Engineer: The target is a tetratricopeptide repeat-containing protein: MTLSPTMEPTEPTTTVRCPTCRLTQERSDTCRRCKSDLRLLNEAAESARRTRRRCLKALRAGHRREALRLAGHYHWLHPTADSRRLMALTALLSGDWANALALAHDLPELD

The starting nanobody, numbered sequentially along its chain, is: EVQLVESGGGVVQPGRSLRLSCAASGFIFGLRFLHWVRQAPGKGLEWIGNIGAGDSTNYNPSLKSLVTISRDDSTNTLYLQMNSLRAEDTAIYYCARWIIILDIDLKLWFYWGKGTLVTVSS

Backbone model:
Amino acid sequence: MTLSPTMEPTEPTTTVRCPTCRLTQERSDTCRRCKSDLRLLNEAAESARRTRRRCLKALRAGHRREALRLAGHYHWLHPTADSRRLMALTALLSGDWANALALAHDLPELD
Amino acid sequence: EVQLVESGGGVVQPGRSLRLSCAASGFIFGLRFLHWVRQAPGKGLEWIGNIGAGDSTNYNPSLKSLVTISRDDSTNTLYLQMNSLRAEDTAIYYCARWIIILDIDLKLWFYWGKGTLVTVSS
Repeated sequence: MTLSPTMEPTEPTTTVRCPTCRLTQERSDTCRRCKSDLRLLNEAAESARRTRRRCLKALRAGHRREALRLAGHYHWLHPTADSRRLMALTALLSGDWANALALAHDLPELD
Repeated sequence: EVQLVESGGGVVQPGRSLRLSCAASGFIFGLRFLHWVRQAPGKGLEWIGNIGAGDSTNYNPSLKSLVTISRDDSTNTLYLQMNSLRAEDTAIYYCARWIIILDIDLKLWFYWGKGTLVTVSS
């Protein structure tokens, strides 16, 4: 088996999926189809982006416990392939190789 | 170009020992963690252990008493010694390394070879 290519970064900051009618649209405070209020969803997405940045900063600074906490929080806020990747990287850099492998093995392949 | 080629697999009887080899090329052998992993039929990938700079080793606690990882820098060869083999040790065994690019895109690869099959059977 050969190594899978790197996954492209997800860029959910430009789109949002309405939880009511499931329309995907440009990020806005209101669904253009069903008029549902999307502000709390958008606030959660922004919080997830901040948490991701803080995790990467902690990793570069060698703050392993803080990075692990932040990676877990990011996954809780935004459970995606990207959040699993950040958890895998954080585990790997913390010497938790078995967990890093388990997290990375189940990631979706690139398309 | 990085290459990892596993060898030494085959059919062995329970209770026997087996040494697997991994020929490595295309990178500085002694400066990277190299890993052994395995995949049993119908199972997920299991981390066995690794070896890094200064021959430091780390092992999966459940396998620590059964395996030994070593390397020969003069031949760029990684070894896995397995003892007291059991039917549950039947798997494809791979040597592997991680490749990390830490930037805004965050890229993480687990690079591994084609593997070598070990079948423990009476």

Analyst: Every structure and binding outcome here comes from computation, and none is measured.

Engineer: What's the likely effect of the binder mutations L34->M + W98->V?

Analyst: These sit in CDR1 and CDR3, with no contacts to assign because the starting design has no reliable placement on the target. Likely a loss in binding. The variant cannot be placed either, so contacts don't explain it. The starting design remains the reference, our best so far.

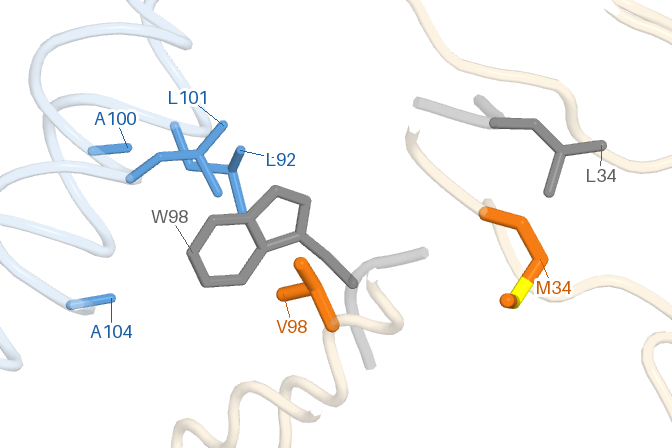
W98->V + L34->M with target L92, A100, L101 and A104, showing old side chains in gray, new ones in orange and target residues in blue. Throughout, dashed lines are the polar contacts of just the one model drawn; some don't hold up in repeat predictions, and the text doesn't count them.

Engineer: Is N58->D + I100->Y a gain-of-affinity change?

Analyst: Neither N58 in CDR2 nor I100 in CDR3 has a dependable partner yet. Yes, predicted affinity improves, and this becomes the reference. A defined pose appears, with D58 hydrogen-bonding to target W97 and Y100 resting against target L89, L92 and L93. An aromatic ring plausibly covers those helical leucines well, though either mutation could drive the gain.

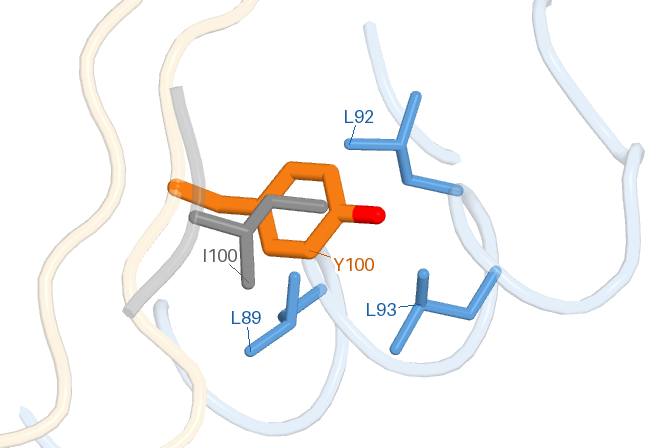
I100->Y with target L89, L92 and L93.

Engineer: Explain briefly how N50->L + I104->L + L108->Y changes binding.

Analyst: N50 in CDR2 grazes target W97. In CDR3, I104 makes a backbone hydrogen bond to target R52, and L108 lies against target R85, A88 and L89. The change erodes predicted binding, and the pose becomes uncertain. Tyrosine may be too bulky at 108, but the other mutations could contribute.

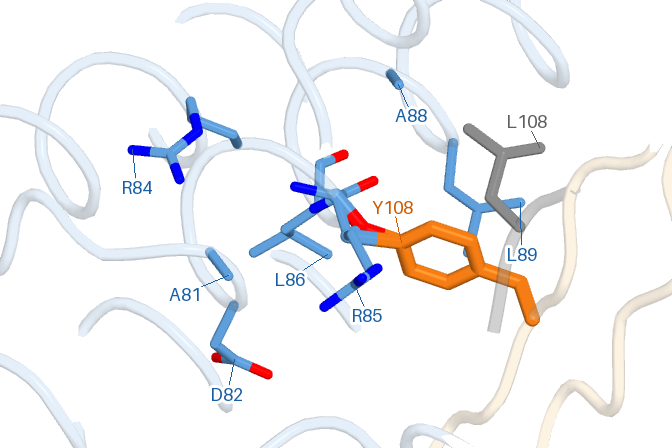
L108->Y with target residues including R85, A88 and L89.

Engineer: Would L102->D + I104->E + L108->V be a gain or a loss?

Analyst: L102, also in CDR3, touches target L59 and R60, while I104 and L108 have the contacts just described. A predicted loss, with no clear pose. Aspartate probably suits target L59 poorly, and the shorter valine may not reach the surface that leucine covers.

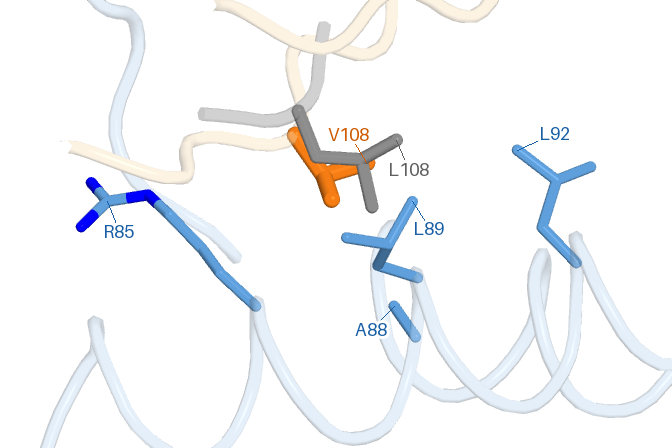
L108->V with target R85, A88, L89 and L92.

Engineer: What's the likely effect of D103->G + L106->F + W109->K, all in CDR3?

Analyst: D103 only brushes target L56 and R60, L106 meets target R85, L86 and L89, and W109 has no consistent partner. Likely a large gain in binding, and all three carry forward into the reference.

G103 makes a backbone hydrogen bond to target R60. F106 keeps the leucine's contacts and adds target R52 and L56, while K109 forms a salt bridge with target D111. Target R52 also trades its hydrogen bond with binder I104 for a salt bridge with binder D105. The larger ring seems to span two helical stretches, with charge pairs supporting it, but no single mutation can take the credit.

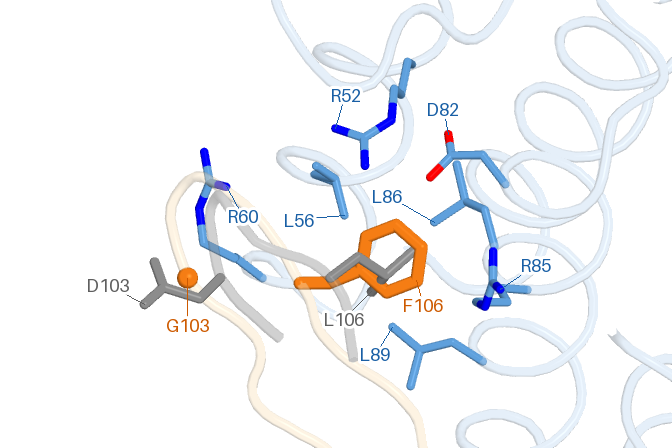
L106->F + D103->G with target R52, L56, R60, R85, L86 and L89.

Engineer: Does Y100->R + F106->Y raise affinity?

Analyst: Y100 covers target L89, L92 and L93, and F106 spans target R52, L56, R85, L86 and L89. No, predicted affinity falls sharply, and no trustworthy pose remains. Both mutations bring polar groups to leucine-rich surfaces, where burying a charge or an unpaired hydroxyl is probably costly.

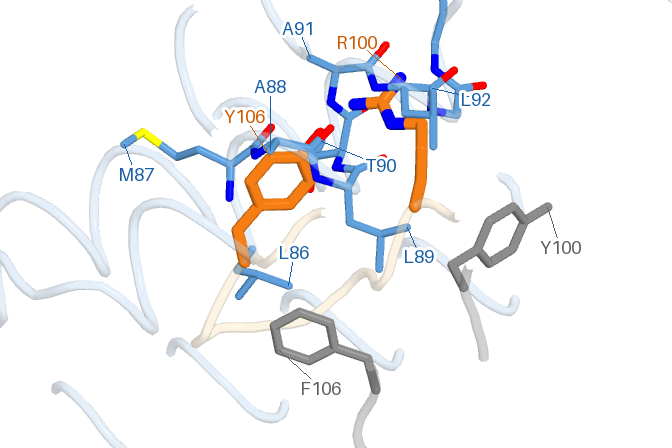
F106->Y + Y100->R laid onto the reference pose, with target residues including L86, L89, L92 and L93.

Engineer: How does L102->W + G103->E change binding?

Analyst: L102 leans on target L59 and R60, and G103 has its backbone bond to that arginine. Modelled binding weakens. W102 keeps both contacts and adds target L89 and L93, and E103 retains the backbone bond. Binder K109 picks up target E109, but binder L108 loses target L89. The tryptophan may disturb neighboring packing, so extra contacts need not mean a better fit.

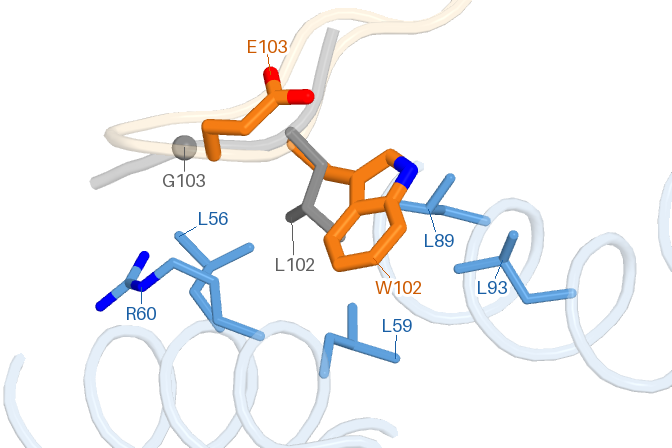
L102->W + G103->E with target L59, R60, L89 and L93.

Engineer: Would I104->G + F110->P be a gain or a loss?

Analyst: I104 only skims target L56 and R60, while F110 in CDR3 sits against target L101. A large predicted loss, leaving the binder without a settled position. Proline removes the aromatic ring and restricts the backbone, whereas glycine loosens it, so either could upset the loop's shape.

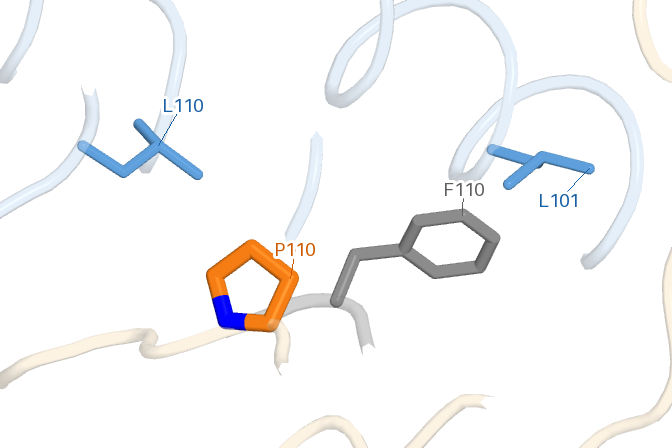
F110->P with target L101 and L110.

Engineer: What's the likely effect of W98->M + L102->N + K109->H?

Analyst: W98 nestles against target L92, A100, L101 and A104, L102 meets target L59 and R60, and K109 pairs with target D111. Likely a large loss in binding, with no reliable pose. The trial removes a broad ring, makes a hydrophobic contact polar and replaces a positive charge with mostly neutral histidine. Any of these could matter.

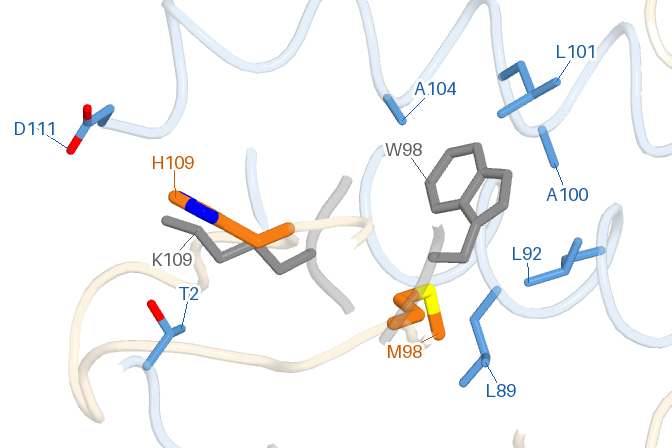
W98->M + K109->H with target L92, A100, L101, A104 and D111.

Engineer: Is G103->I + I104->L a gain-of-affinity change?

Analyst: G103 has the backbone bond to target R60, and I104 lightly touches target L56 and R60. No, it reduces predicted affinity. Both new residues make backbone hydrogen bonds to target R60, so the contacts don't explain the drop. Glycine may allow a more relaxed turn, but the bond itself doesn't require it.

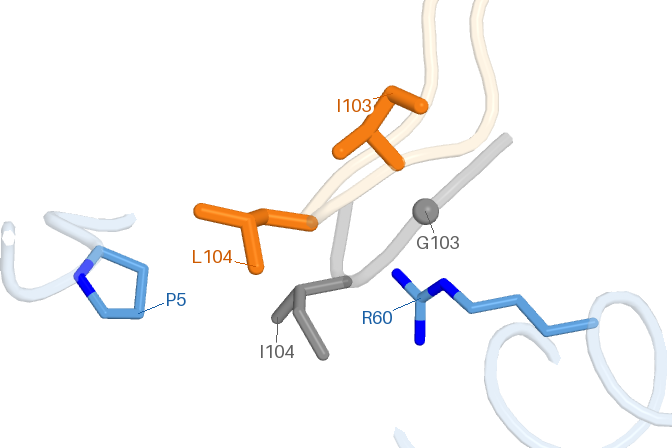
I104->L + G103->I with target P5 and R60.

Engineer: Explain how L108->W + K109->F changes binding.

Analyst: L108 fits against target R85, A88 and L89, and K109 bridges to target D111. It severely erodes predicted binding, and the variant cannot be placed with confidence. Phenylalanine cannot form the salt bridge, and tryptophan may be too large for the leucine's site.

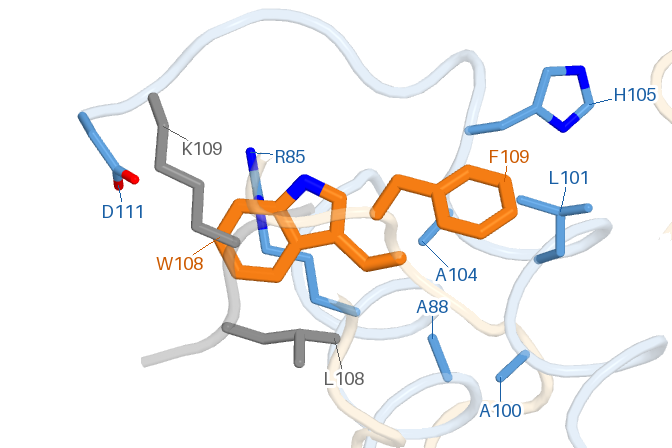
L108->W + K109->F laid onto the reference pose, with target residues including R85, A88 and D111.

Engineer: Would D105->W + F106->E be a gain or a loss?

Analyst: D105 pairs with target R52, and F106 lies across target R52, L56, R85, L86 and L89. A large computed loss, with no dependable pose. Tryptophan gives up the charge pair. Glutamate might seem suited to the arginines, but it probably cannot replace a ring lying among leucines.

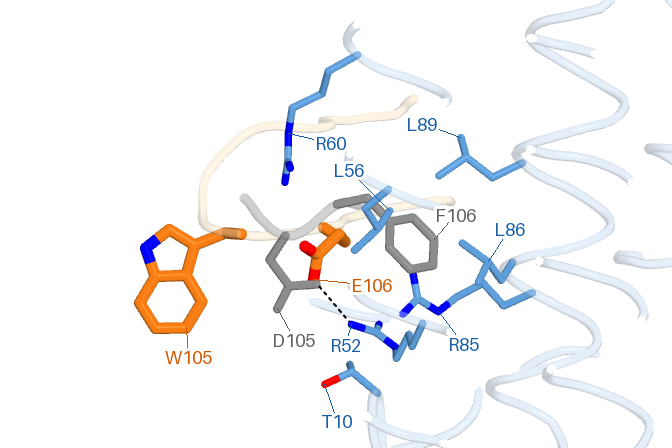
F106->E + D105->W with target R52, L56, R85, L86 and L89.

Engineer: What's the likely effect of Y100->M + G103->Q + I104->Q?

Analyst: Y100 rests on target L89, L92 and L93, G103 bonds to target R60, and I104 grazes target L56 and R60. Likely a large loss in binding. M100 no longer reaches target L92, Q103 has no stable contact, and the backbone bond to target R60 passes to Q104.

Binder L102 also loses target L59 and R60, which binder F106 takes up while leaving target R52, and binder K107 meets target L110. This suggests the loop shifts into a less favorable arrangement.

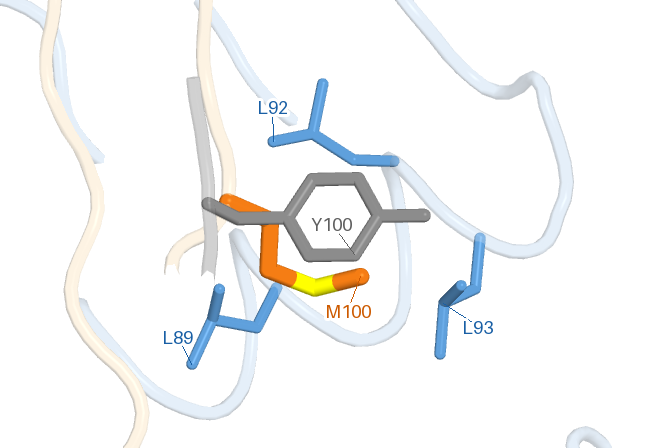
Y100->M with target L89, L92 and L93.

Engineer: Does I104->V + D105->R improve affinity?

Analyst: I104 has marginal contact with target L56 and R60, and D105 holds the salt bridge to target R52. No, expected affinity drops. V104 is just as marginal, while R105 finds no steady partner. The charge reversal beside target R52 is the likelier cause, although it isn't tested alone.

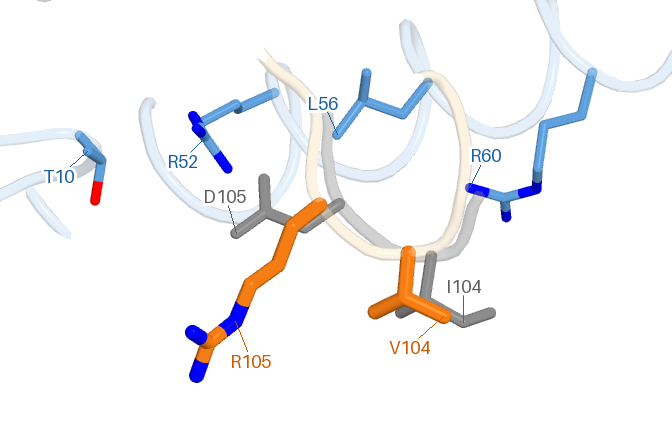
D105->R + I104->V with target R52, L56 and R60.

Engineer: Briefly, how does F33->M + Y100->F change binding?

Analyst: F33 in CDR1 touches target W97, and Y100 covers target L89, L92 and L93. Predicted binding stays about the same, so the reference is kept. M33 and F100 preserve those contacts, suggesting that the tyrosine hydroxyl is dispensable and that position 33 accepts another hydrophobic side chain.

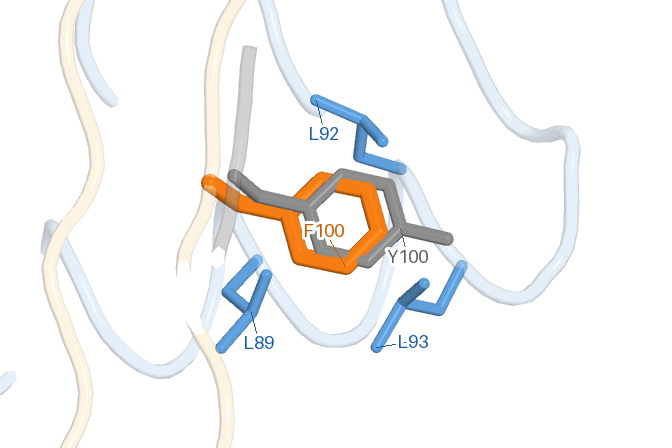
Y100->F with target L89, L92 and L93.

Engineer: Would L108->Q + F110->K be a gain or a loss?

Analyst: L108 contacts target R85, A88 and L89, and F110 contacts target L101. A large predicted loss, and the pose is unresolved. An amide and a charged amine are probably poor replacements for side chains that shield nonpolar surface from water.

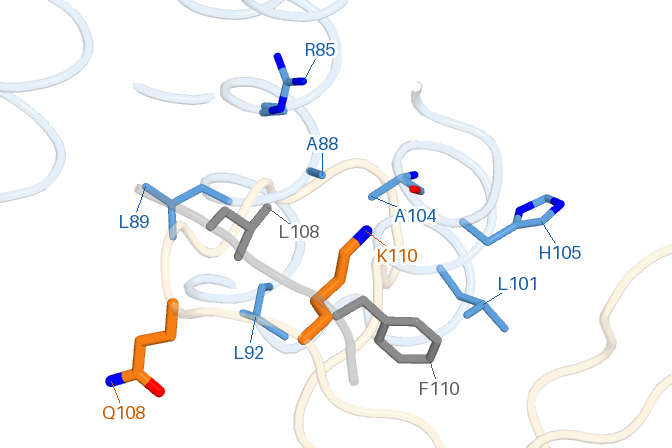
L108->Q + F110->K laid onto the reference pose, with target R85, A88, L89 and L101.

Engineer: Which design comes out best overall?

Analyst: The one from the fifth trial, carrying N58->D + I100->Y + D103->G + L106->F + W109->K. Its predicted binding is far better than the starting design's, with moderate confidence in the modelled interface.

Its sequence is: EVQLVESGGGVVQPGRSLRLSCAASGFIFGLRFLHWVRQAPGKGLEWIGNIGAGDSTDYNPSLKSLVTISRDDSTNTLYLQMNSLRAEDTAIYYCARWIYILGIDFKLKFYWGKGTLVTVSS

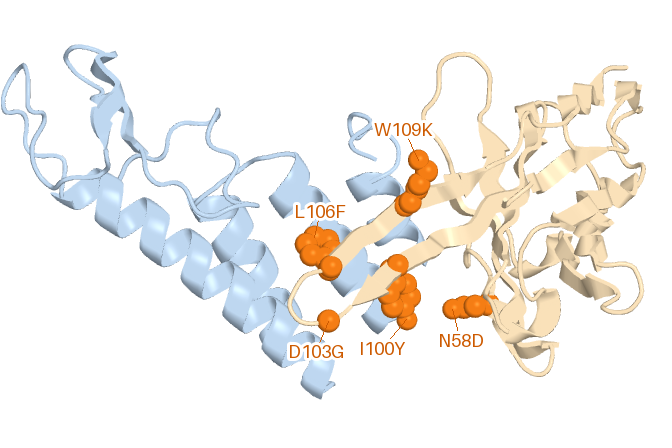
The whole final complex, with the target in pale blue, the binder in pale orange and side chains that differ from the start as orange spheres.

Engineer: What does this target want from a binder?

Analyst: The predictions favor a CDR3 that spreads hydrophobic side chains over the target's leucine-rich helices. That means aromatic rings at binder W98, F106 and F110, tyrosine or phenylalanine at 100, and leucines at 102 and 108. Around these, they favor an acid at 105 for target R52, a base at 109 for target D111, and glycine at 103 beside target R60.

Outside CDR3, binder F33, H35, W47 and D58 surround target W97, with D58 supplying a hydrogen bond and methionine apparently tolerated at 33. Framework V37 and L45 help cover target L101.

The predictions argue against polar or charged replacements at the hydrophobic CDR3 positions, resizing the two leucines, and removing either salt bridge. Proline at 110 and larger residues at 103 also look risky. Every trial combines mutations, so each single-position preference remains an inference.